A phenylalanine near the target's N terminus lay against the hydrophobic side chains of the starting design, a 66-residue minibinder. The target was holo-(acyl carrier protein) synthase 2 from Enterobacteriaceae. All structures and effects on binding here were computed, and none was tested experimentally.

Target sequence: MATHFARGILKDGHLLSVRLSSTSHNIARQLPAYRRTRYLASRALLAELLFMLYGISELPEIVTQKEGKPFFKDSHLPDFSIAYAGNIVGVALTTEGQCGLDMELLRVLRNTPQATMMEKLSIYQ

Starting binder: MKEIKKFRIRFIDKKKTTVEAKIIDKDAIIVIVGPISSDDGEPLIVHIVLRPKELNEEYELEFILD

This is the structural model for those sequences.
């Protein structure tokens, strides 16, 4: 049972993974450029983390919700959470239950209201 | 931190990074890690909320930070 965190940089061509399905690439192509970059980067980071930890060679199917965070369709797979801060993308992955992730740049954190921070800690980000 | 017995940090210089864990509510754990250096930006603070399937007296948390 473990909880893991990984981060990457949101730059064109920086976070890429051969472990994304053609379905994932098709979804990305339909998004505006800003969202497409974040979509591909987060999925690439998640895919590489899963491979490193559990040997899963292709990113499993993810269900996207109107409310709440995305999750793997196969309920036996780990829970995960994705967050962004500046040009950084982060992924948390847990086999111990459910997780939520938030990231803040140190300078921005000094000015963040507590209510906003608690909202970001919601498991259904 | 009384109920959390093990942390493992990979790919991070512990001299420059703090890891704290606290139980919030009766069934959740918040883990705070930082500051984490960035090549091009401000240092990063990471918050992870864990809601375990079952409450136990022992937890193992492993962080792999790249």
């Amino acid at each position: 049972m473990a909880t893991h965190f990984a981060r990457g940089i949101l730059k064109d061509g920086h976070l890429l993974s051969v472990r994304l399905s053609s379905t994932s690439h098709n979804i990305a192509r339909q998004l505006p450029a800003y969202r497409r970059t974040r979509y591909l980067a987060s999925r690439a980071l998640l895919a590489e983390l899963l491979f490193m930890l559990y040997g899963i060679s292709e990113l499993p199917e993810i269900v996207t919700q109107k409310e709440g965070k995305p999750f793997f369709k196969d309920s036996h797979l780990p829970d995960f959470s994705i967050a962004y801060a500046g040009n950084i993308v982060g992924v948390a992955l847990t086999t111990e239950g459910q997780c939520g992730l938030d990231m803040e740049l140190l300078r921005v954190l000094r000015n963040t209201p507590q209510a906003t921070m608690m909202e970001k800690l919601s498991i259904y980000q | 931190m009384k109920e959390i017995k093990k942390f493992r940090i990979r790919f991070i210089d512990k001299k420059k990074t703090t890891v704290e864990a606290k139980i919030i509510d009766k069934d959740a754990i918040i883990v705070i890690v930082g500051p984490i250096s960035s090549d091009d930006g401000e240092p990063l603070i990471v918050h992870i909320v864990l809601r375990p399937k079952e409450l136990n007296e022992e937890y193992e948390l492993e962080f792999i930070l790249d």

That phenylalanine, F5, sat on a target strand paired with binder strand 6, while binder strand 5 ran along target residues 98 to 106. Below, substituted positions are the binder's, and the residues they contact are the target's. The parent sequence is the best design up to that point.

## Mutant 1

L to N at position 50 came with K to R at position 53. L50 had packed on T94, while K53 had touched G97 and paired its backbone with E96. On this prediction, binding would be far weaker. No reliable pose emerged; asparagine may have been too polar to replace leucine.

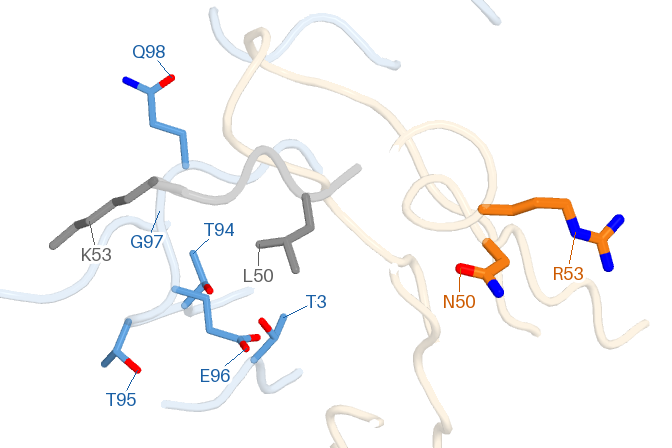
L to N at 50 and K to R at 53, overlaid on the parent pose near T94, E96 and G97, with old side chains gray, new ones orange and target residues blue. Here and below, any dashes link polar atoms that lie close in one sampled model; the text goes by what most predictions agree on, which may be fewer bonds.

## Mutant 2

The substitutions were P to S at position 43, H to K at 47 and L to V at 65. P43 had contacted L106, H47 both D102 and L121, and L65 the ring of F5. Should these be made, the model indicated, recognition would deteriorate sharply. The binder found no dependable placement, leaving the cause unresolved.

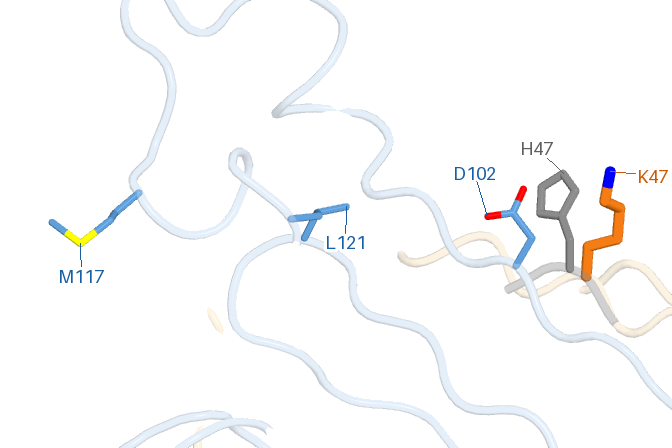
H to K at 47, near D102, M117 and L121.

## Mutant 3

Consider L to M at position 50, beside T94, with E to D at 62, where glutamate had hydrogen-bonded to H4 and paired its backbone with T3. Together they greatly worsened predicted binding, and the pose became uncertain. Aspartate may have fallen short of H4, or methionine fitted less well than branched leucine.

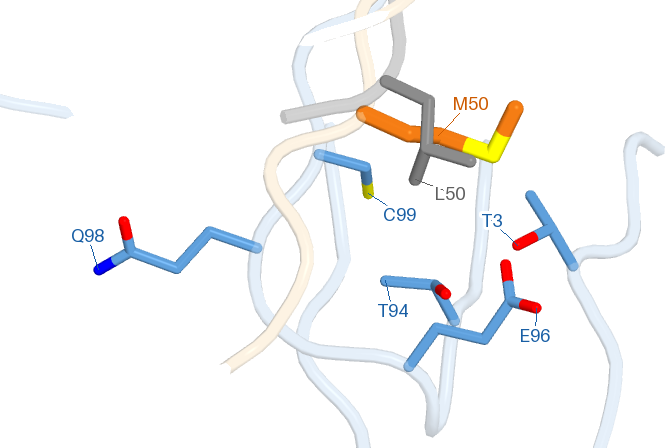
L to M at 50, near T94, E96 and Q98.

## Mutant 4

E to A at position 20 accompanied I to L at 45. E20 had lacked a steady partner; I45 had packed on L106 and L109 and paired its backbone with E104. What the pair did to predicted binding was strengthen it, and both were carried forward.

A20 now rested on the helix residues M117 and L121. L45 kept the backbone bond and packed on E104, L106 and K120. The binder's T18 and K22 also reached the helix, suggesting that trading a charged side chain for a small nonpolar one let strand 2 approach, though L45 may have contributed.

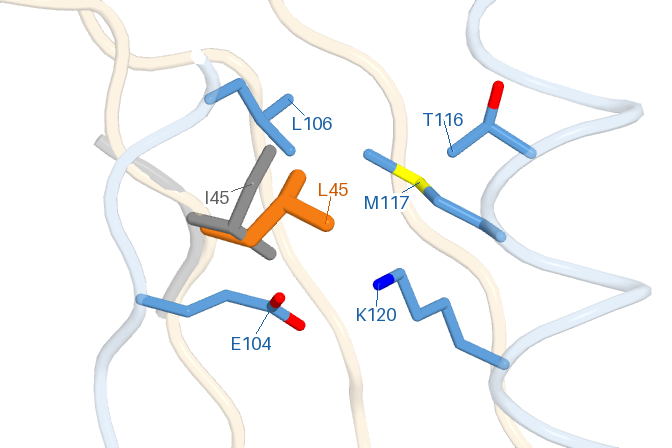
I to L at 45, with the old binder overlaid, near E104, L106 and K120.

## Mutant 5

K to T at position 22 was paired with E to T at 60. K22 had packed on L121 and hydrogen-bonded to the Y124 backbone; E60 had only grazed A2 and T3. The prediction made binding much weaker. Neither threonine held a contact, the pose shifted, and the binder's T18 and A20 left M117. Lysine's reach may have secured that side.

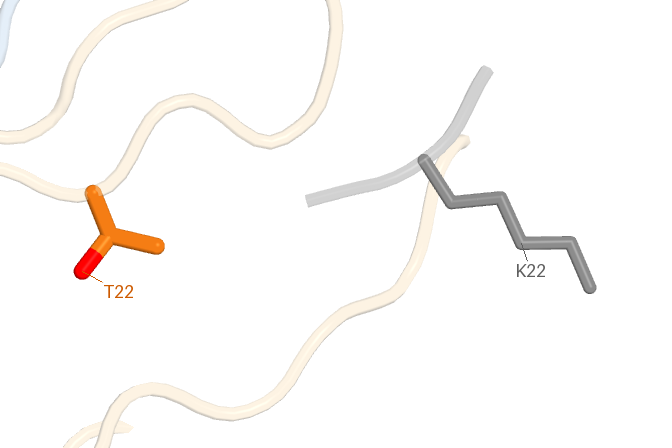
K to T at 22, with the old binder overlaid and no target residue close enough to draw.

## Mutant 6

Here V to L at position 19, which had brushed M117, joined K to T at 22, the partner of L121 and Y124. With these made, recognition was expected to deteriorate. Neither new residue found a steady partner, and the binder's I30 lost L121. Threonine again seemed too short to replace lysine.

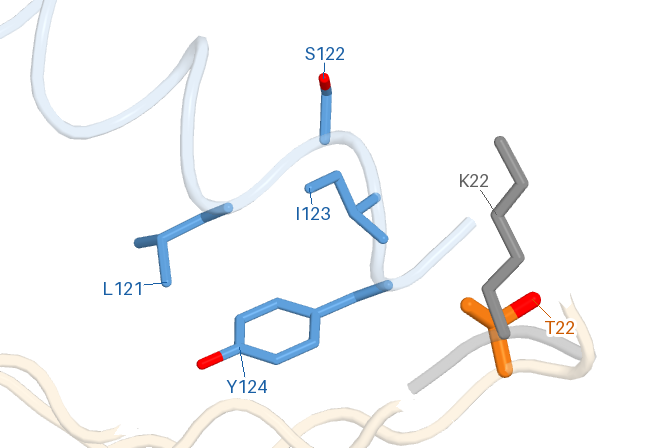
K to T at 22, near L121 and Y124.

## Mutant 7

Take R to S at position 51, F to I at 63 and I to W at 64. R51 had paired its backbone with Q98, F63 had packed on F5, and I64 had touched M52 and bonded to the F5 backbone. Modelled binding worsened greatly, with no trustworthy pose. Losing an aromatic partner for F5 or crowding in tryptophan could have been responsible.

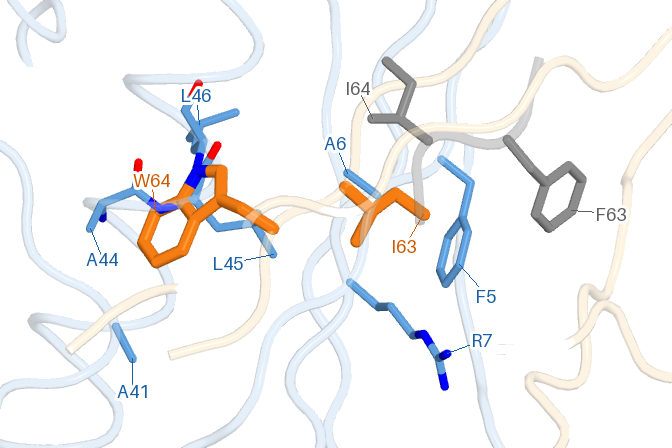
F to I at 63 and I to W at 64, overlaid on the parent pose near F5, A6 and R7.

## Mutant 8

K to I at position 22, facing L121 and Y124, came with V to Q at 49, whose backbone had paired with G100. Their predicted effect was to weaken binding severely. Q49 added hydrogen bonds to D102 and the L101 backbone, but I22 made no lasting contact, and the binder's T18, I30 and I32 lost helix contacts. New polar bonds apparently could not offset that loss.

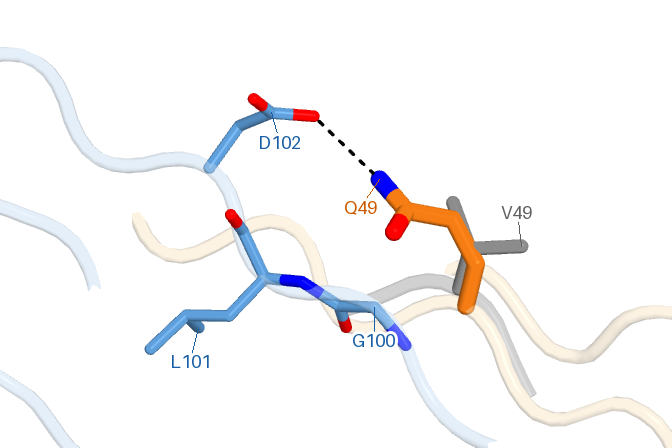
V to Q at 49, near G100, L101 and D102.

## Mutant 9

Next came P to K at position 43 and N to K at 56. P43 had paired its backbone with L106, while N56 had no regular partner. On this prediction, binding would be stronger, so both joined the parent sequence.

K43 retained the backbone bond, and the loop residue K56 formed a salt bridge with E96. That charge pairing was a plausible source of the gain, although the binder's K22 also gained packing on Y124.

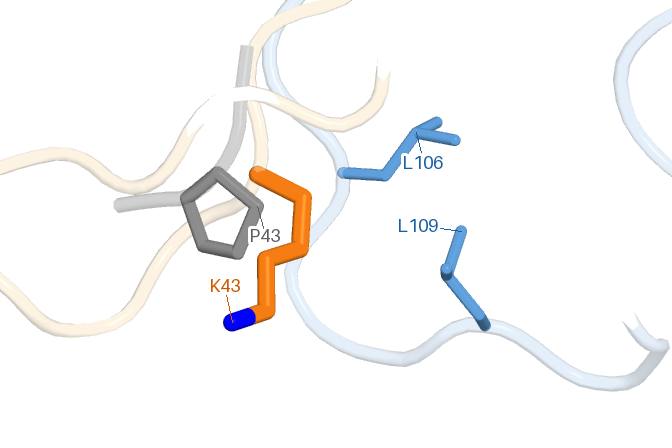
P to K at 43, near L106 and L109.

## Mutant 10

P to I at position 35 accompanied H to K at 47. The loop proline had packed on L109 and P113; H47 had lain against D102 and hydrogen-bonded to E104 and Y124. Should both be made, predicted recognition would deteriorate greatly.

I35 touched M117 instead, and the binder's T18 and A20 lost helix contacts. K47 kept its backbone pairing with D102 but lost both side-chain hydrogen bonds. Histidine's shape may have mattered more than positive charge, or proline may have held the loop in place.

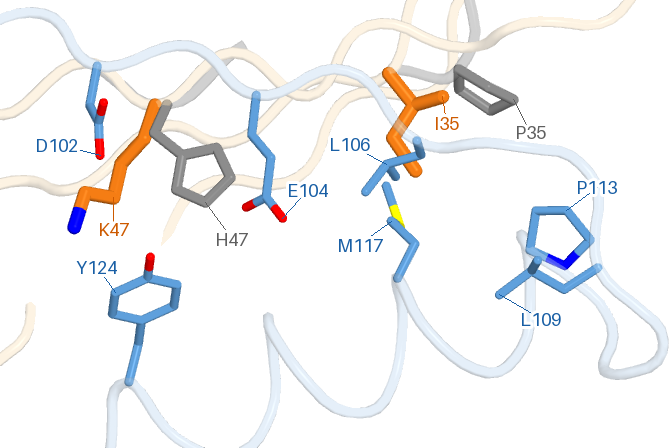
H to K at 47 and P to I at 35, near D102, E104, P113, M117 and Y124.

## Mutant 11

Consider A to L at position 21, I to G at 24 and K to N at 56. A21 had skimmed L121, I24 had packed on Y124 and Q125, and K56 had bridged to E96. Computed binding became far worse. L21 reached I123, but G24 and N56 held no partners and the binder's T18 left the helix. Lost packing and the lost salt bridge probably both cost something.

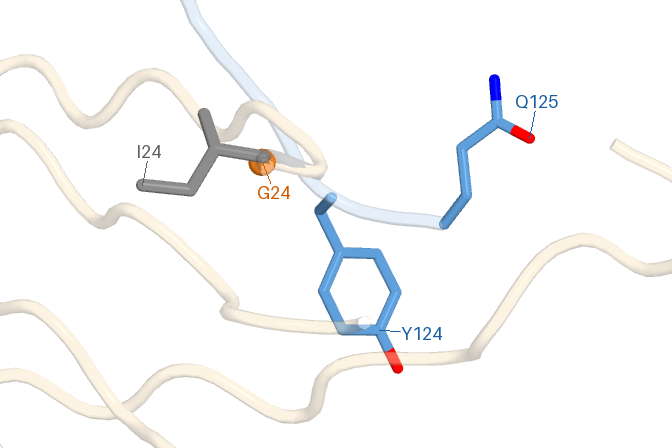
I to G at 24, near Y124 and Q125.

## Mutant 12

E to W at position 42 came with V to L at 46. E42 had packed on L105 and formed a salt bridge with R107; V46 had touched F5. What these did to predicted binding was weaken it drastically. No convincing pose remained, perhaps because one or both larger side chains crowded the paired strands.

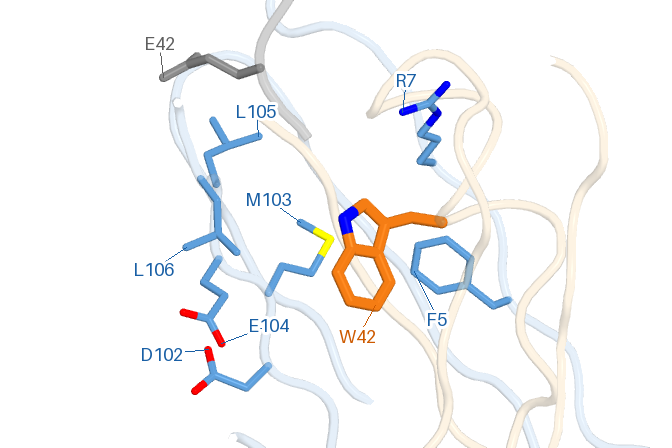
E to W at 42, overlaid on the parent pose near R7, L105 and L106.

## Mutant 13

The substitutions were K to L at position 43 and R to Y at 51, whose backbones had paired with L106 and Q98, respectively. On this prediction, binding would be about the same, and the parent sequence stayed. Both backbone bonds survived, and L43 added packing on V108 and L109, while the binder's H47 lost its bond to E104. These positions seemed to contribute mainly through their backbones.

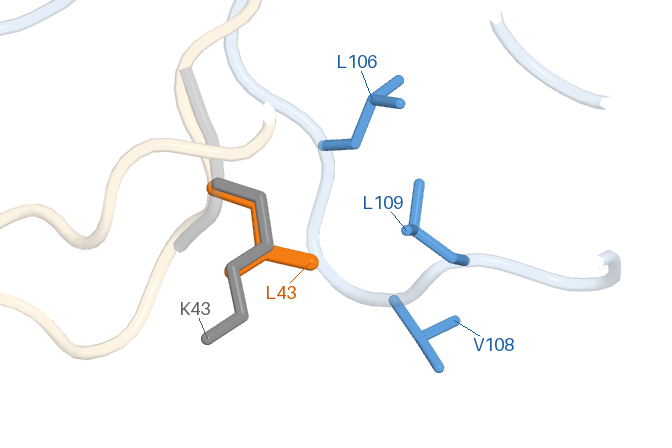
K to L at 43, near L106, V108 and L109.

## Mutant 14

This mutant combined E to Q at position 42, L to F at 61 and I to F at 64. E42 had contacted L105 and R107, L61 had packed on T3, and I64 on M52. With all three made, recognition was expected to improve, and they were carried forward.

Q42 kept its packing without the salt bridge, and F61 stayed on T3. F64 spread across H4, A6, L49 and M52 while still bonding to the F5 backbone. Its ring likely filled this largely hydrophobic patch better than isoleucine, though it was never tested alone.

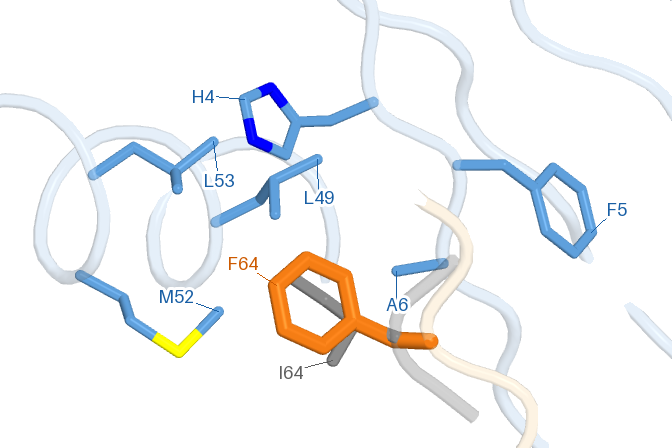
I to F at 64, near H4, A6, L49 and M52.

## Mutant 15

Take D to V at position 25, P to W at 52 and E to T at 60. D25 had grazed Q125, and P52 both E96 and G97; E60 had packed on A2 and paired its backbone with T3. Predicted binding worsened sharply, without a credible pose. The old contacts did little to explain so large a drop.

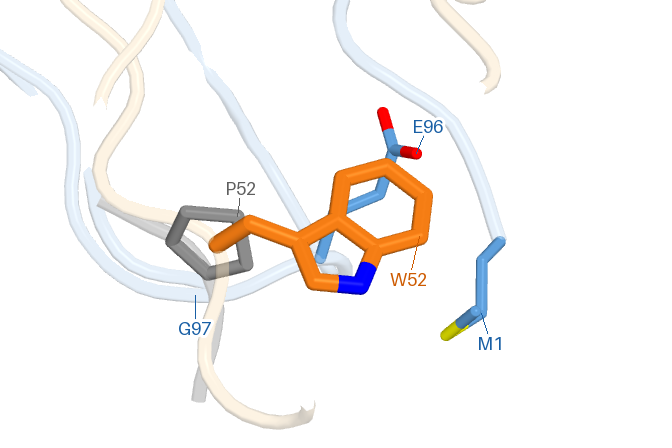
P to W at 52, near E96 and G97.

## Mutant 16

K to T at position 22 was joined by R to T at 51. K22 had packed on L121 and Y124 and bonded to both backbones; R51 had paired with Q98. Their modelled effect was to weaken binding greatly, leaving the pose undetermined. Every mutant lacking K22 had fared poorly, which implicated the lysine, although each carried another substitution.

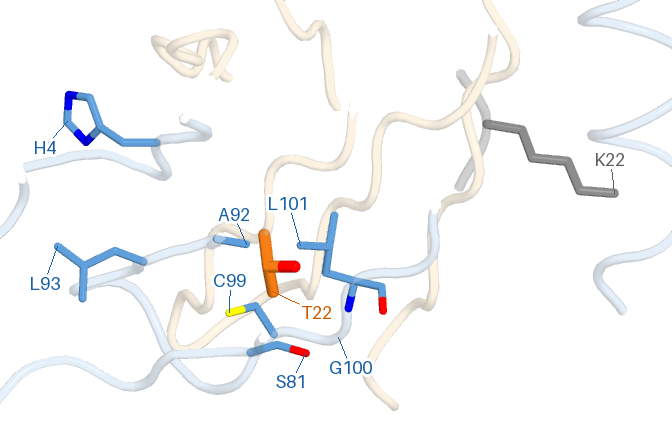
K to T at 22, overlaid on the parent pose, with H4, A92, C99 and G100 drawn.

## Mutant 17

I to L at position 32 came with V to A at 46. I32 had packed on M117, K120 and L121, and V46 on F5 and M103. On this prediction, binding would be far weaker, and no pose was reliable. Mutants with either a larger or a smaller residue at 46 had now lost out, hinting at a snug fit for valine, though neither change was isolated.

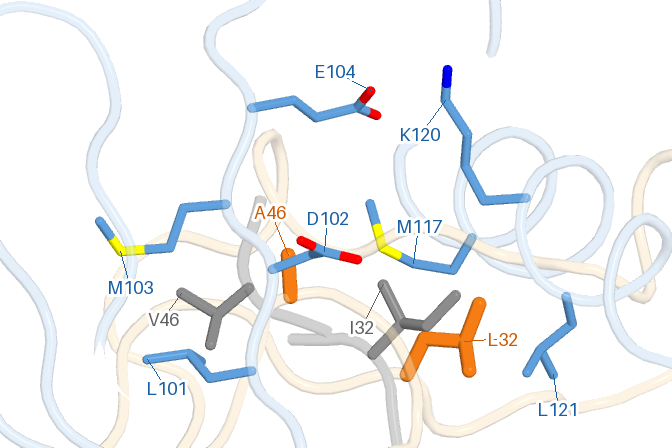
I to L at 32 and V to A at 46, overlaid on the parent pose near M103, M117, K120 and L121.

## What the target favored

Mutant 14 was the best design overall, with a confidently modelled interface and far stronger predicted binding than the starting binder.

Final binder: MKEIKKFRIRFIDKKKTTVAAKIIDKDAIIVIVGPISSDDGQKLLVHIVLRPKELKEEYEFEFFLD

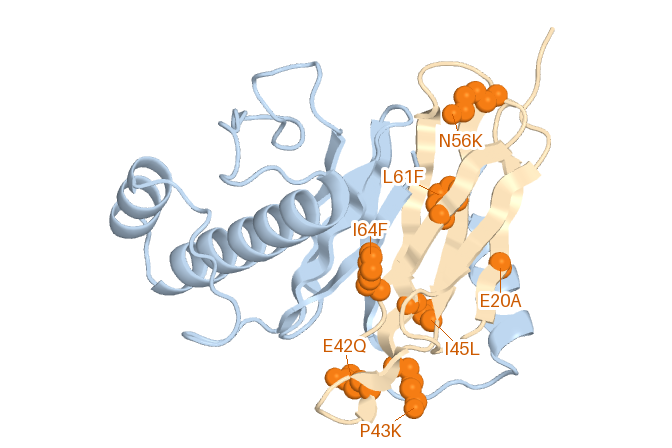
The final complex, with the target pale blue, the binder pale orange and side chains that differ from the start as orange spheres.

The predictions favored a binder that paired strands 5 and 6 with the target's backbone and placed well-fitted hydrophobic side chains alongside. The binder's V46, I48 and F63 covered the target's F5, its F64 reached the target's L49 and M52, and its L50 lay on T94. Against the target helix bearing M117 and L121, the models favored a small residue at binder position 20 and aliphatic ones at 30, 32 and 45.

The favored polar residues were lysine at binder position 22 for the backbone of L121 and Y124, histidine at 47 beside D102 and Y124, and lysine at 56 opposite E96. Position 43 accepted lysine or leucine, and 51 arginine or tyrosine. The predictions argued against shortening residue 22, resizing 46, replacing L50 or H47, and introducing tryptophan at 42, 52 or 64, although each warning came from mutants with several substitutions.